# Mutating a minibinder against a DUF5666 domain-containing protein

The target is a DUF5666 domain-containing protein from the Bacteroidota/Chlorobiota group.

Target sequence: MNNFNKFALALFILFNVFSIYAQQEAFTITEGGQSTICGRIVIVDAIWMQEGYIHCDISILKKQYSKPVTGGYKTGDEITITSEPGCTYYINSITKTGDVKSKGSVTLSKTPPENGIEIFKDKLIQEENNTYRIGDYSWFVSAIRNENGGPTAYISITRNTAETDNLILVSGSVVWMGDRLYKVETVTARSEFIKTDPERIYEPLPGKIEYKALSEFLNER

Starting binder sequence: SIEENVDFINSLPESAKVAARQIHAEKYGIQLPPEHSDLSEKDKKILLEELPEDLKEKAKEYLKQ

The predicted pose of the binder on its target:
Amino acid sequence: MNNFNKFALALFILFNVFSIYAQQEAFTITEGGQSTICGRIVIVDAIWMQEGYIHCDISILKKQYSKPVTGGYKTGDEITITSEPGCTYYINSITKTGDVKSKGSVTLSKTPPENGIEIFKDKLIQEENNTYRIGDYSWFVSAIRNENGGPTAYISITRNTAETDNLILVSGSVVWMGDRLYKVETVTARSEFIKTDPERIYEPLPGKIEYKALSEFLNER
Amino acid sequence: SIEENVDFINSLPESAKVAARQIHAEKYGIQLPPEHSDLSEKDKKILLEELPEDLKEKAKEYLKQ
Repeated sequence: MNNFNKFALALFILFNVFSIYAQQEAFTITEGGQSTICGRIVIVDAIWMQEGYIHCDISILKKQYSKPVTGGYKTGDEITITSEPGCTYYINSITKTGDVKSKGSVTLSKTPPENGIEIFKDKLIQEENNTYRIGDYSWFVSAIRNENGGPTAYISITRNTAETDNLILVSGSVVWMGDRLYKVETVTARSEFIKTDPERIYEPLPGKIEYKALSEFLNER
Repeated sequence: SIEENVDFINSLPESAKVAARQIHAEKYGIQLPPEHSDLSEKDKKILLEELPEDLKEKAKEYLKQ
């Protein structure tokens, strides 16, 4: 009886300790809504689309009425709520319907999105000096140069901090990105805006790659 | 079709997926980062016997290397 009671108490304590340390795997927050994550108020301020991709603005507050820390995020990005262990999440998905009155949602998860960069069926856009996470790979557009055959993108690919491999993409290239095929629709080199007025500041537009999902391209009706 | 090949390859065990993607990319001139995979005898059998017919000849070439 005493040994059984000690065993049952140990099991009860173990289950309760395990439950206390179990962190919620995912949080879905409606546009304009909030959730408490890691003792912080996390607000999805807005979900919007630009140049054929979707992203969100998220504010993190220490407590009600605190000054927010605000950032913009896209699917596959990491967001750190606090510096405490287990308080970094992926932007696992962002959804928004075409109905302007319908609210979208953002899902934060400890699990990265399966595709990492697929936000819309029509296009994915990757700018020069951007890194996209695709499964275990980080895809970095290191340069886009004008070559004799046209604008050419140079991609550095890092897997689990292993050695970087390289890929060279041009318009018309077909590429495996994670578990999906994409066609490179357009490669745009960095703008070569020649400044003729030394008192004006001109910022060149970054180069970019525009991808289109091959399956959607092939399934056209 | 390319879509059917993609769906089939994605259904494979992870170790076989790496080689199957390389075989697919070589067959169709698709870009893919080079990746080494240590294939078990089970994985080799999957690649030789279960891949779609349009990939089987390339699979034989791949495994002879």

All structures and binding outcomes here are computational predictions, and none has been measured.

## 1. R21L+H24Y

The starting binder is our first incumbent, the design to beat. In its second helix, Arg21 and His24 both rest against the target's Trp176, and His24 also hydrogen-bonds to it.

Following R21L+H24Y, the binder is predicted to bind far less tightly. No reliable bound arrangement emerges, so there are no new contacts to inspect. Leucine lacks arginine's reach and charge, and tyrosine may not reproduce histidine's hydrogen bond; either could be responsible.

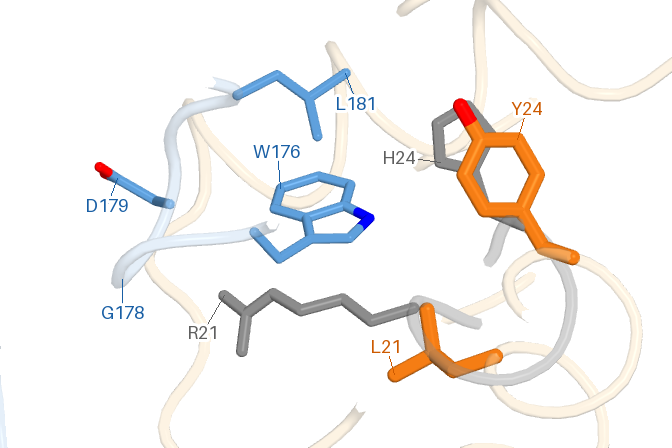
R21L+H24Y is overlaid on the incumbent's pose near target Trp176 and Asp179, with old side chains gray, new ones orange and target residues blue. Dashes in these pictures mark polar contacts in a single prediction; only those that persist from model to model count as bonds in the text.

## 2. V6E+R21P+Q31L

Binder Val6, in the first helix, touches target Trp176 and Leu181, while Arg21 meets Trp176. The binder's loop residue Gln31 lies against target Leu167, Leu169 and Val175 and forms backbone-to-backbone hydrogen bonds with Val174 and Trp176.

With these mutations in place, the binder is expected to underperform the incumbent badly. Its placement is uncertain. A charge in a greasy contact and a proline inside a helix are both plausible liabilities.

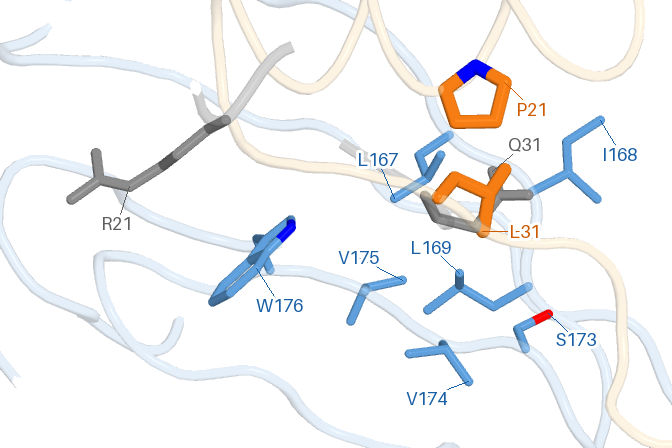
Q31L and R21P are shown with target Leu167, Leu169, Val175 and Trp176.

## 3. I9W+R21K

Binder Ile9, in the first helix, only grazes target Trp176, whereas Arg21 leans on it.

The I9W+R21K variant is predicted to bind much less strongly than the incumbent, and it has no dependable docked position. Lysine keeps the charge but lacks the flat guanidinium group that suits an aromatic neighbor. Alternatively, the added tryptophan may simply be too large.

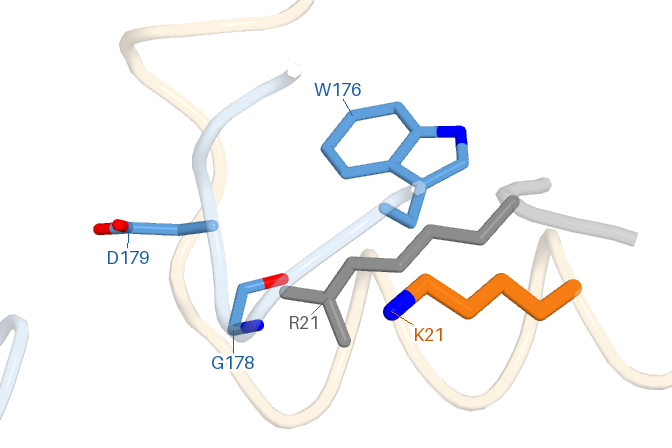
R21K is overlaid on the incumbent's pose beside target Trp176, Gly178 and Asp179.

## 4. V6I+N10R+A25V

Binder Val6 contacts target Trp176 and Leu181. Asn10, a helical turn away, touches target Asp179 and hydrogen-bonds to its backbone, while Ala25 brushes Trp176.

Put simply, V6I+N10R+A25V should make the binder stick far less tightly, according to the prediction. The complex is unresolved. Arginine near aspartate sounds attractive, but a backbone hydrogen bond depends on side-chain length, and all three replacements add bulk that may not fit.

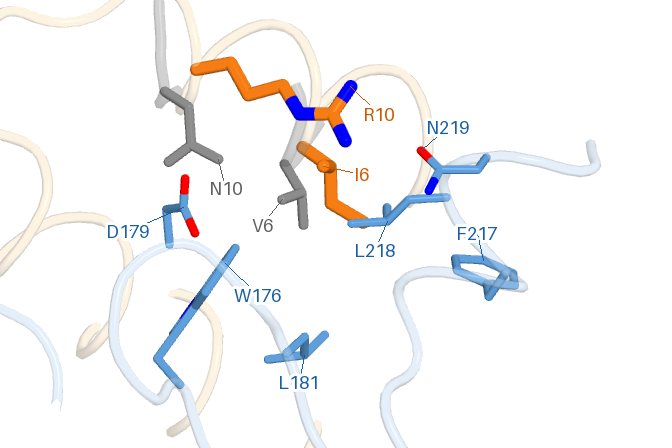
V6I and N10R are shown with target Trp176, Asp179 and Leu181.

## 5. N10E+Q31E+P33T

Binder Asn10 bonds to the backbone of target Asp179. In the binder's loop, Gln31 runs along the target's Val174 to Trp176 strand, and Pro33 touches target Ile157.

In the presence of these mutations, predicted binding appears greatly diminished, with no trustworthy pose. Glutamate at position 10 cannot donate asparagine's side-chain hydrogen bond and may repel Asp179. The loop also gains a charge and loses a rigid proline, so blame cannot be assigned.

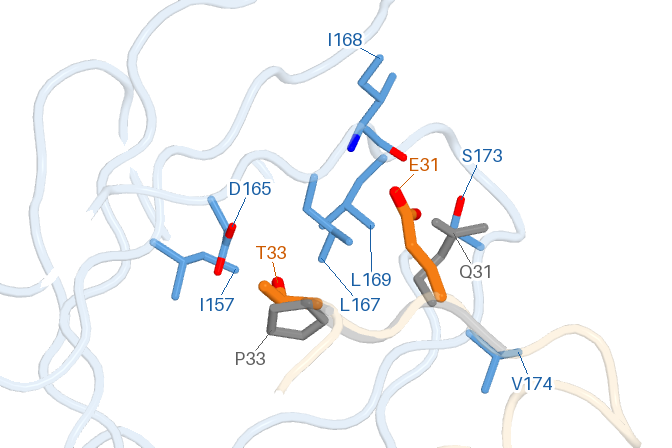
Q31E and P33T are overlaid on the incumbent's pose near target Ile157, Leu167, Leu169 and Val174.

## 6. E3D+N10Q+P34E

Binder Glu3, early in the first helix, contacts target Ser215. Asn10 meets target Asp179, and the loop's Pro34 sits against target Asp165.

The modeling suggests that E3D+N10Q+P34E loosens binding drastically relative to the incumbent. No convincing complex forms. Glutamine's extra carbon may misplace the amide, and Glu34 would bring a negative charge toward Asp165.

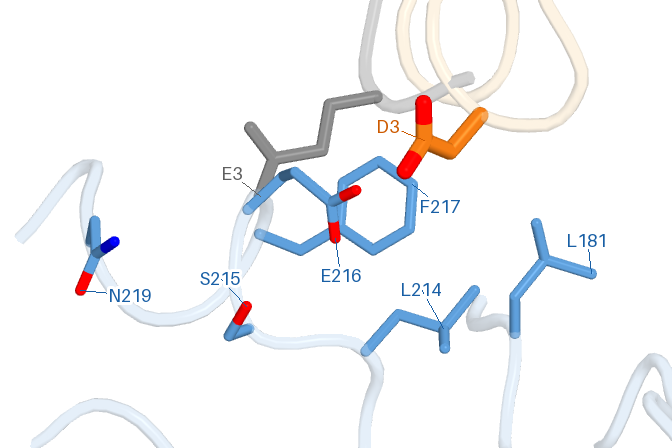
E3D is shown with target Leu214, Ser215 and Glu216.

## 7. I2L+V18I+L32I

Binder Ile2, at the start of the first helix, makes only glancing contact with target Leu181 and Leu214. Val18 has no consistent target partner, and the loop's Leu32 rests on target Trp176.

Following I2L+V18I+L32I, the binder is predicted to bind more tightly, and it becomes the incumbent. Leu2 now settles against Leu181, Ile32 keeps the Trp176 contact, and Ile18 stays clear of the target. Binder Glu3 leaves target Ser215 and approaches the like-charged Glu216. Better hydrophobic fit plausibly outweighs that drawback, although no mutation can be credited individually.

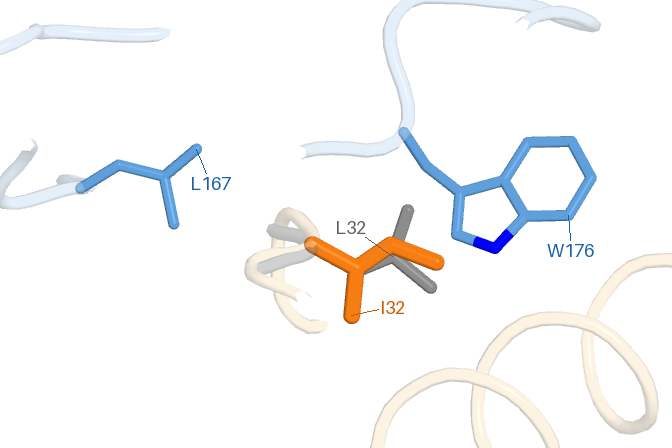
L32I is shown with target Leu167 and Trp176.

## 8. P33F+P34F

In the new incumbent's loop, Pro33 nestles against target Trp139, Ile157 and Leu167, and Pro34 touches target Asp165.

With P33F+P34F in place, the binder is predicted to fall far short of the incumbent. Its position on the target is undetermined. Phenylalanine is chemically suited to a hydrophobic patch, but two large rings replacing two prolines may both crowd the site and relax the loop's shape.

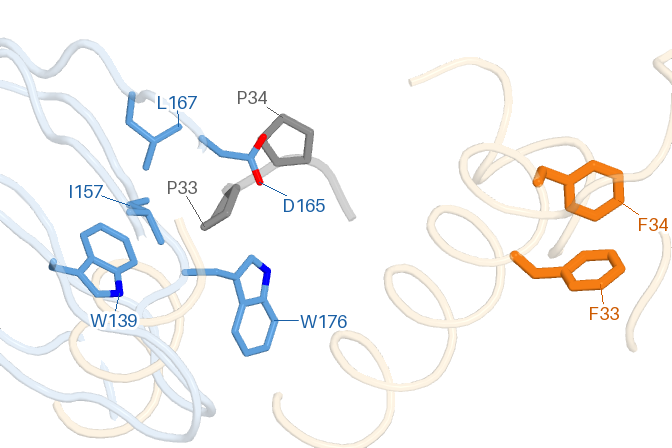
P33F+P34F is overlaid on the incumbent's pose near target Trp139, Ile157, Asp165 and Leu167.

## 9. V6E+N10D+Q31G

Binder Val6 covers target Trp176 and Leu181, and Asn10 bonds to the Asp179 backbone. Gln31 touches target Leu169 and Val175 while pairing with the target strand.

This variant is computed to bind much less strongly than the incumbent, without a credible pose. The first helix now presents acids to a hydrophobic surface and to an aspartate. Glycine can still make backbone hydrogen bonds, but its flexibility may make that pairing costlier.

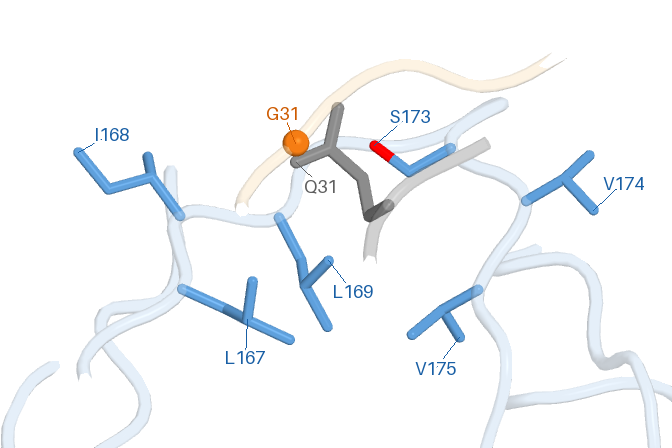
Q31G is overlaid on the incumbent's pose near target Leu167, Leu169, Val174 and Val175.

## 10. H24F+A25T+E35D

Binder His24 hydrogen-bonds to target Trp176, which Ala25 skims. The loop's Glu35 hydrogen-bonds to target Tyr137 and forms a salt bridge with target Arg159.

Put simply, H24F+A25T+E35D makes the binder stick far less tightly in the prediction. No bound geometry can be trusted. As with tyrosine in design 1, losing histidine's hydrogen bond may matter, though a branched residue at 25 or a shorter acid at 35 could also contribute.

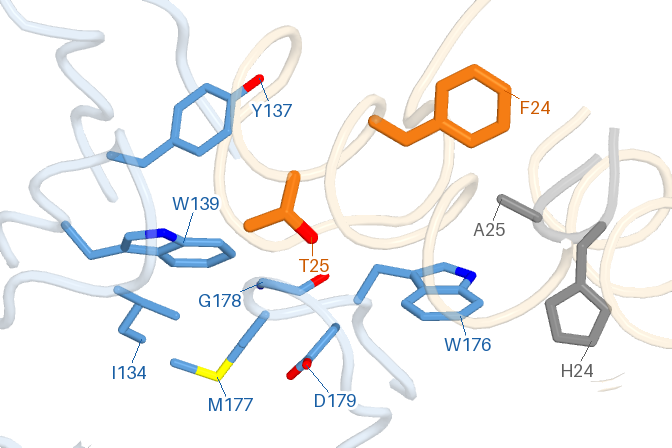
H24F and A25T are overlaid on the incumbent's pose near target Tyr137, Trp139 and Trp176.

## 11. L2I+R21A+A25V

Binder Leu2 contacts target Leu181. Arg21 lies against target Trp176, with Ala25 at the edge of that contact.

In the presence of L2I+R21A+A25V, modeled binding appears sharply reduced, and the docking is unreliable. The starting binder docks with Ile2, so that reversion is an unlikely sole cause. Stripping away Arg21's side chain or crowding position 25 is more suspect.

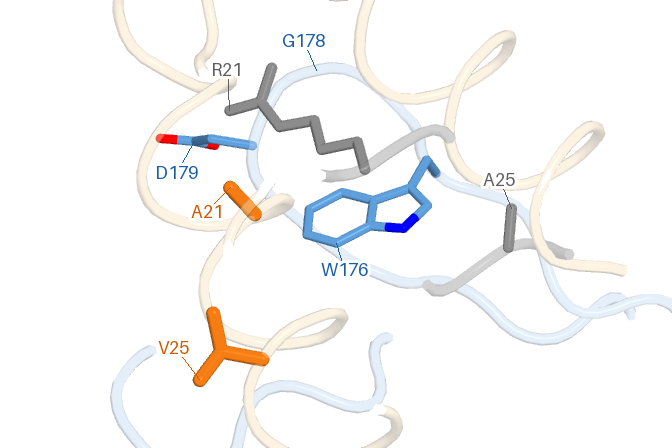
R21A and A25V are overlaid on the incumbent's pose beside target Trp176, Gly178 and Asp179.

## 12. P33Y+E35G

Binder Pro33 fits against target Trp139, Ile157 and Leu167, while Glu35 makes polar links to target Tyr137 and Arg159.

The modeled complex suggests that P33Y+E35G loosens binding relative to the incumbent. Tyr33 touches Tyr137, Trp139 and Ile157 but not Leu167, and Gly35 scarcely reaches Tyr137. Elsewhere, binder Ile9 gains contact with target Trp176, Gln31 reaches Leu167, and Glu3 moves away from target Glu216. These gains apparently fail to offset the lost polar links or the loop's added flexibility.

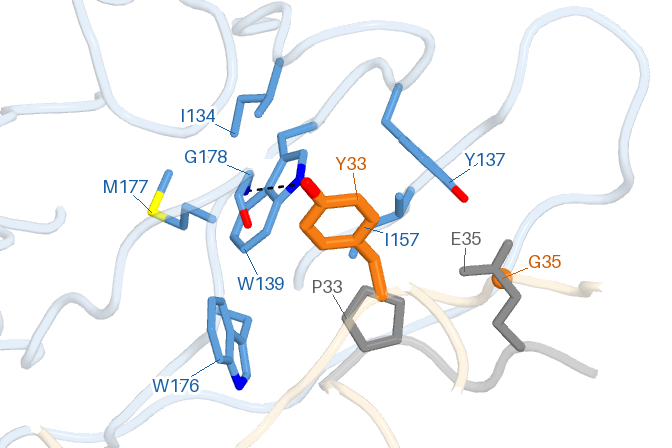
P33Y+E35G is shown with target Tyr137, Trp139 and Ile157.

## 13. P34K

Binder Pro34 rests against target Asp165, and here it is the only residue mutated.

Following P34K, the binder is expected to bind more tightly, so it takes over as incumbent. Lys34 keeps the Asp165 contact and adds a hydrogen bond to it through its own backbone. Binder Gln31 also gains a hydrogen bond to the backbone of target Ile168.

Proline has no backbone NH to donate, which may explain the gain. Positive charge probably suits this spot too, although no salt bridge appears. Glutamate and phenylalanine also supply an NH, but designs 6 and 8 combine them with other mutations and cannot settle the question.

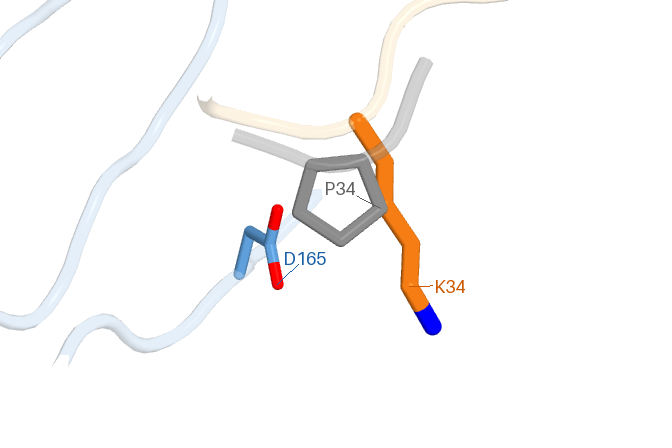
P34K is shown with target Asp165.

## 14. I32Y

In the binder's loop, Ile32 lies against target Trp176.

With I32Y in place, the binder is predicted to underperform the incumbent. Tyr32 still touches Trp176, but other contacts disappear: binder Arg21 with target Asp179, Pro33 with target Leu167, and Gln31's hydrogen bond to target Ile168. The larger ring probably nudges its neighbors out of position.

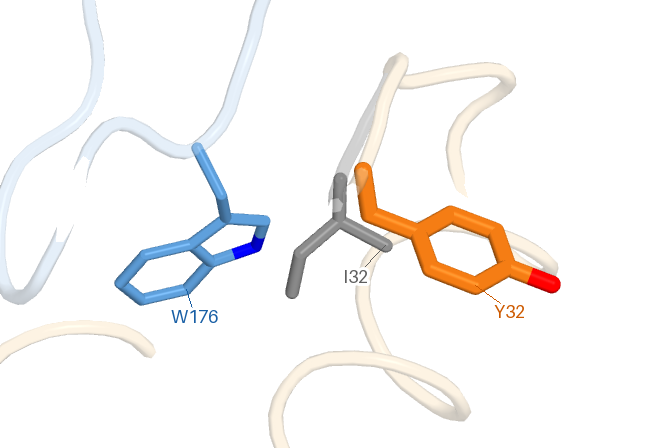
I32Y is shown with target Trp176.

## 15. N5L+S37A

Neither binder Asn5, in the first helix, nor Ser37, in the loop, makes lasting contact with the target.

The N5L+S37A variant is predicted to bind more strongly and becomes the incumbent. Neither new residue engages the target either. Binder Leu2 gains contact with target Leu214, while Gln31 loses its bond to target Ile168. The contacts do not clearly explain the result, though leucine's greater helix propensity may steady the first helix.

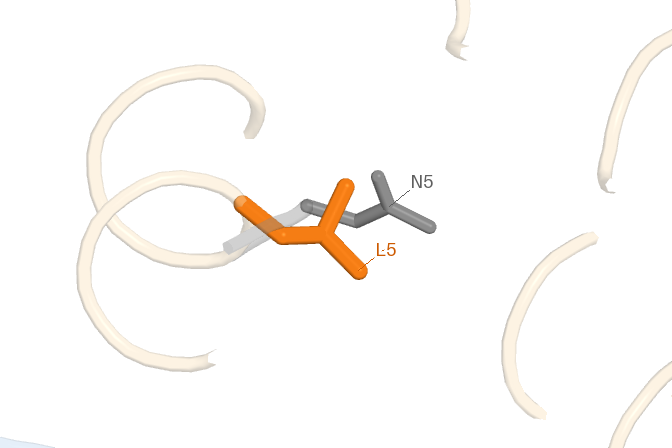
N5L is shown, with no target residue near enough to be drawn.

## 16. I32T+K58A

Binder Ile32 contacts target Trp176, while Lys58, in the fourth helix, has no regular target partner.

Put simply, I32T+K58A makes the modeled binder stick less tightly. Thr32 still meets Trp176, and Ala58 remains off the interface. Binder Ile9 even gains contact with Trp176, Gln31 regains its bond to target Ile168, and Glu35 forms a salt bridge with target Arg159. Added contacts evidently do not guarantee a better prediction. Threonine may cover the tryptophan less well than isoleucine, though K58A could contribute.

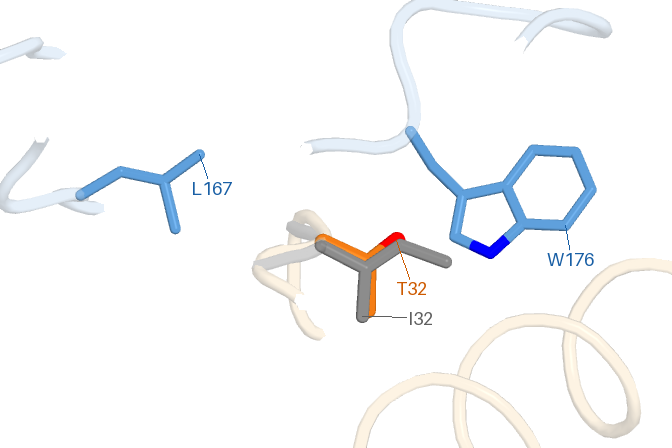
I32T is shown with target Leu167 and Trp176.

## 17. R21W+I30L+Q31M

Binder Arg21 now touches target Trp176 and forms a salt bridge with Asp179. In the loop, Ile30 contacts target Val174, Val175 and Leu181, and Gln31 pairs with the target strand.

In the presence of R21W+I30L+Q31M, predicted binding appears far weaker, with no well-defined complex. Tryptophan cannot keep the salt bridge, and replacing the strand-favoring isoleucine may disturb the backbone pairing.

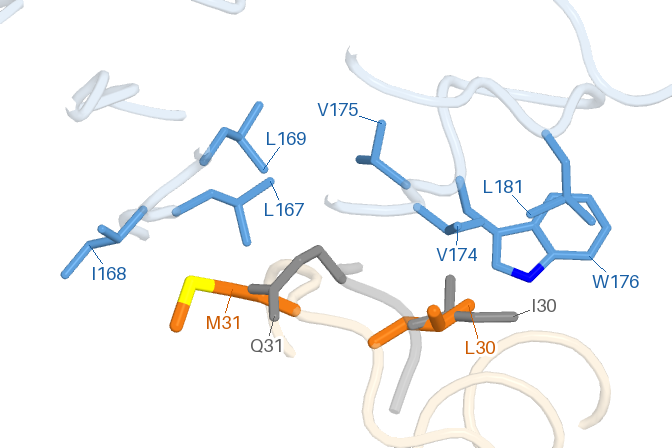
Q31M and I30L are overlaid on the incumbent's pose near target Leu169, Val174, Val175 and Leu181.

## The best design and what the target favors

The best design is design 15, which carries I2L+N5L+V18I+L32I+P34K+S37A. It is predicted to bind far better than the starting binder, with a confidently modeled interface.

Final binder sequence: SLEELVDFINSLPESAKIAARQIHAEKYGIQIPKEHADLSEKDKKILLEELPEDLKEKAKEYLKQ

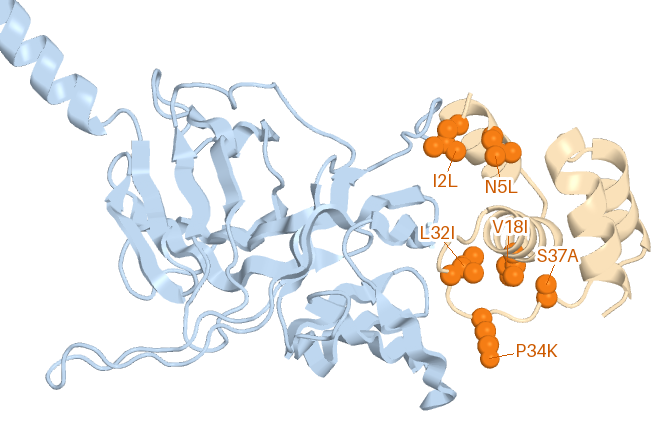
The final complex shows the target in pale blue, the binder in pale orange, and side chains that differ from the start as orange spheres.

The predictions favor a binder that surrounds target Trp176, using Val6, Arg21, His24 and Ile32. Position 32 seems to want a medium-sized aliphatic side chain, since both the tyrosine and threonine variants fall behind. Binder Leu2 and Ile30 extend the hydrophobic contact over target Leu181, and Pro33 fits against target Trp139, Ile157 and Leu167.

Polar contacts appear to position this core. They call for a short amide at binder position 10 and arginine at 21 beside target Asp179, histidine at 24 bonding to Trp176, and Gln31's backbone paired with the target strand. At position 34, lysine is favored over proline next to target Asp165.

The predictions argue against acids at binder positions 6, 10 and 34, added bulk at 25, and aromatic rings at 32 and 33. Every design that replaces Val6, Asn10, Arg21, His24 or Gln31 fares far worse. Each of those designs changes several residues, however, so these five are sensible to preserve without being individually shown to be essential.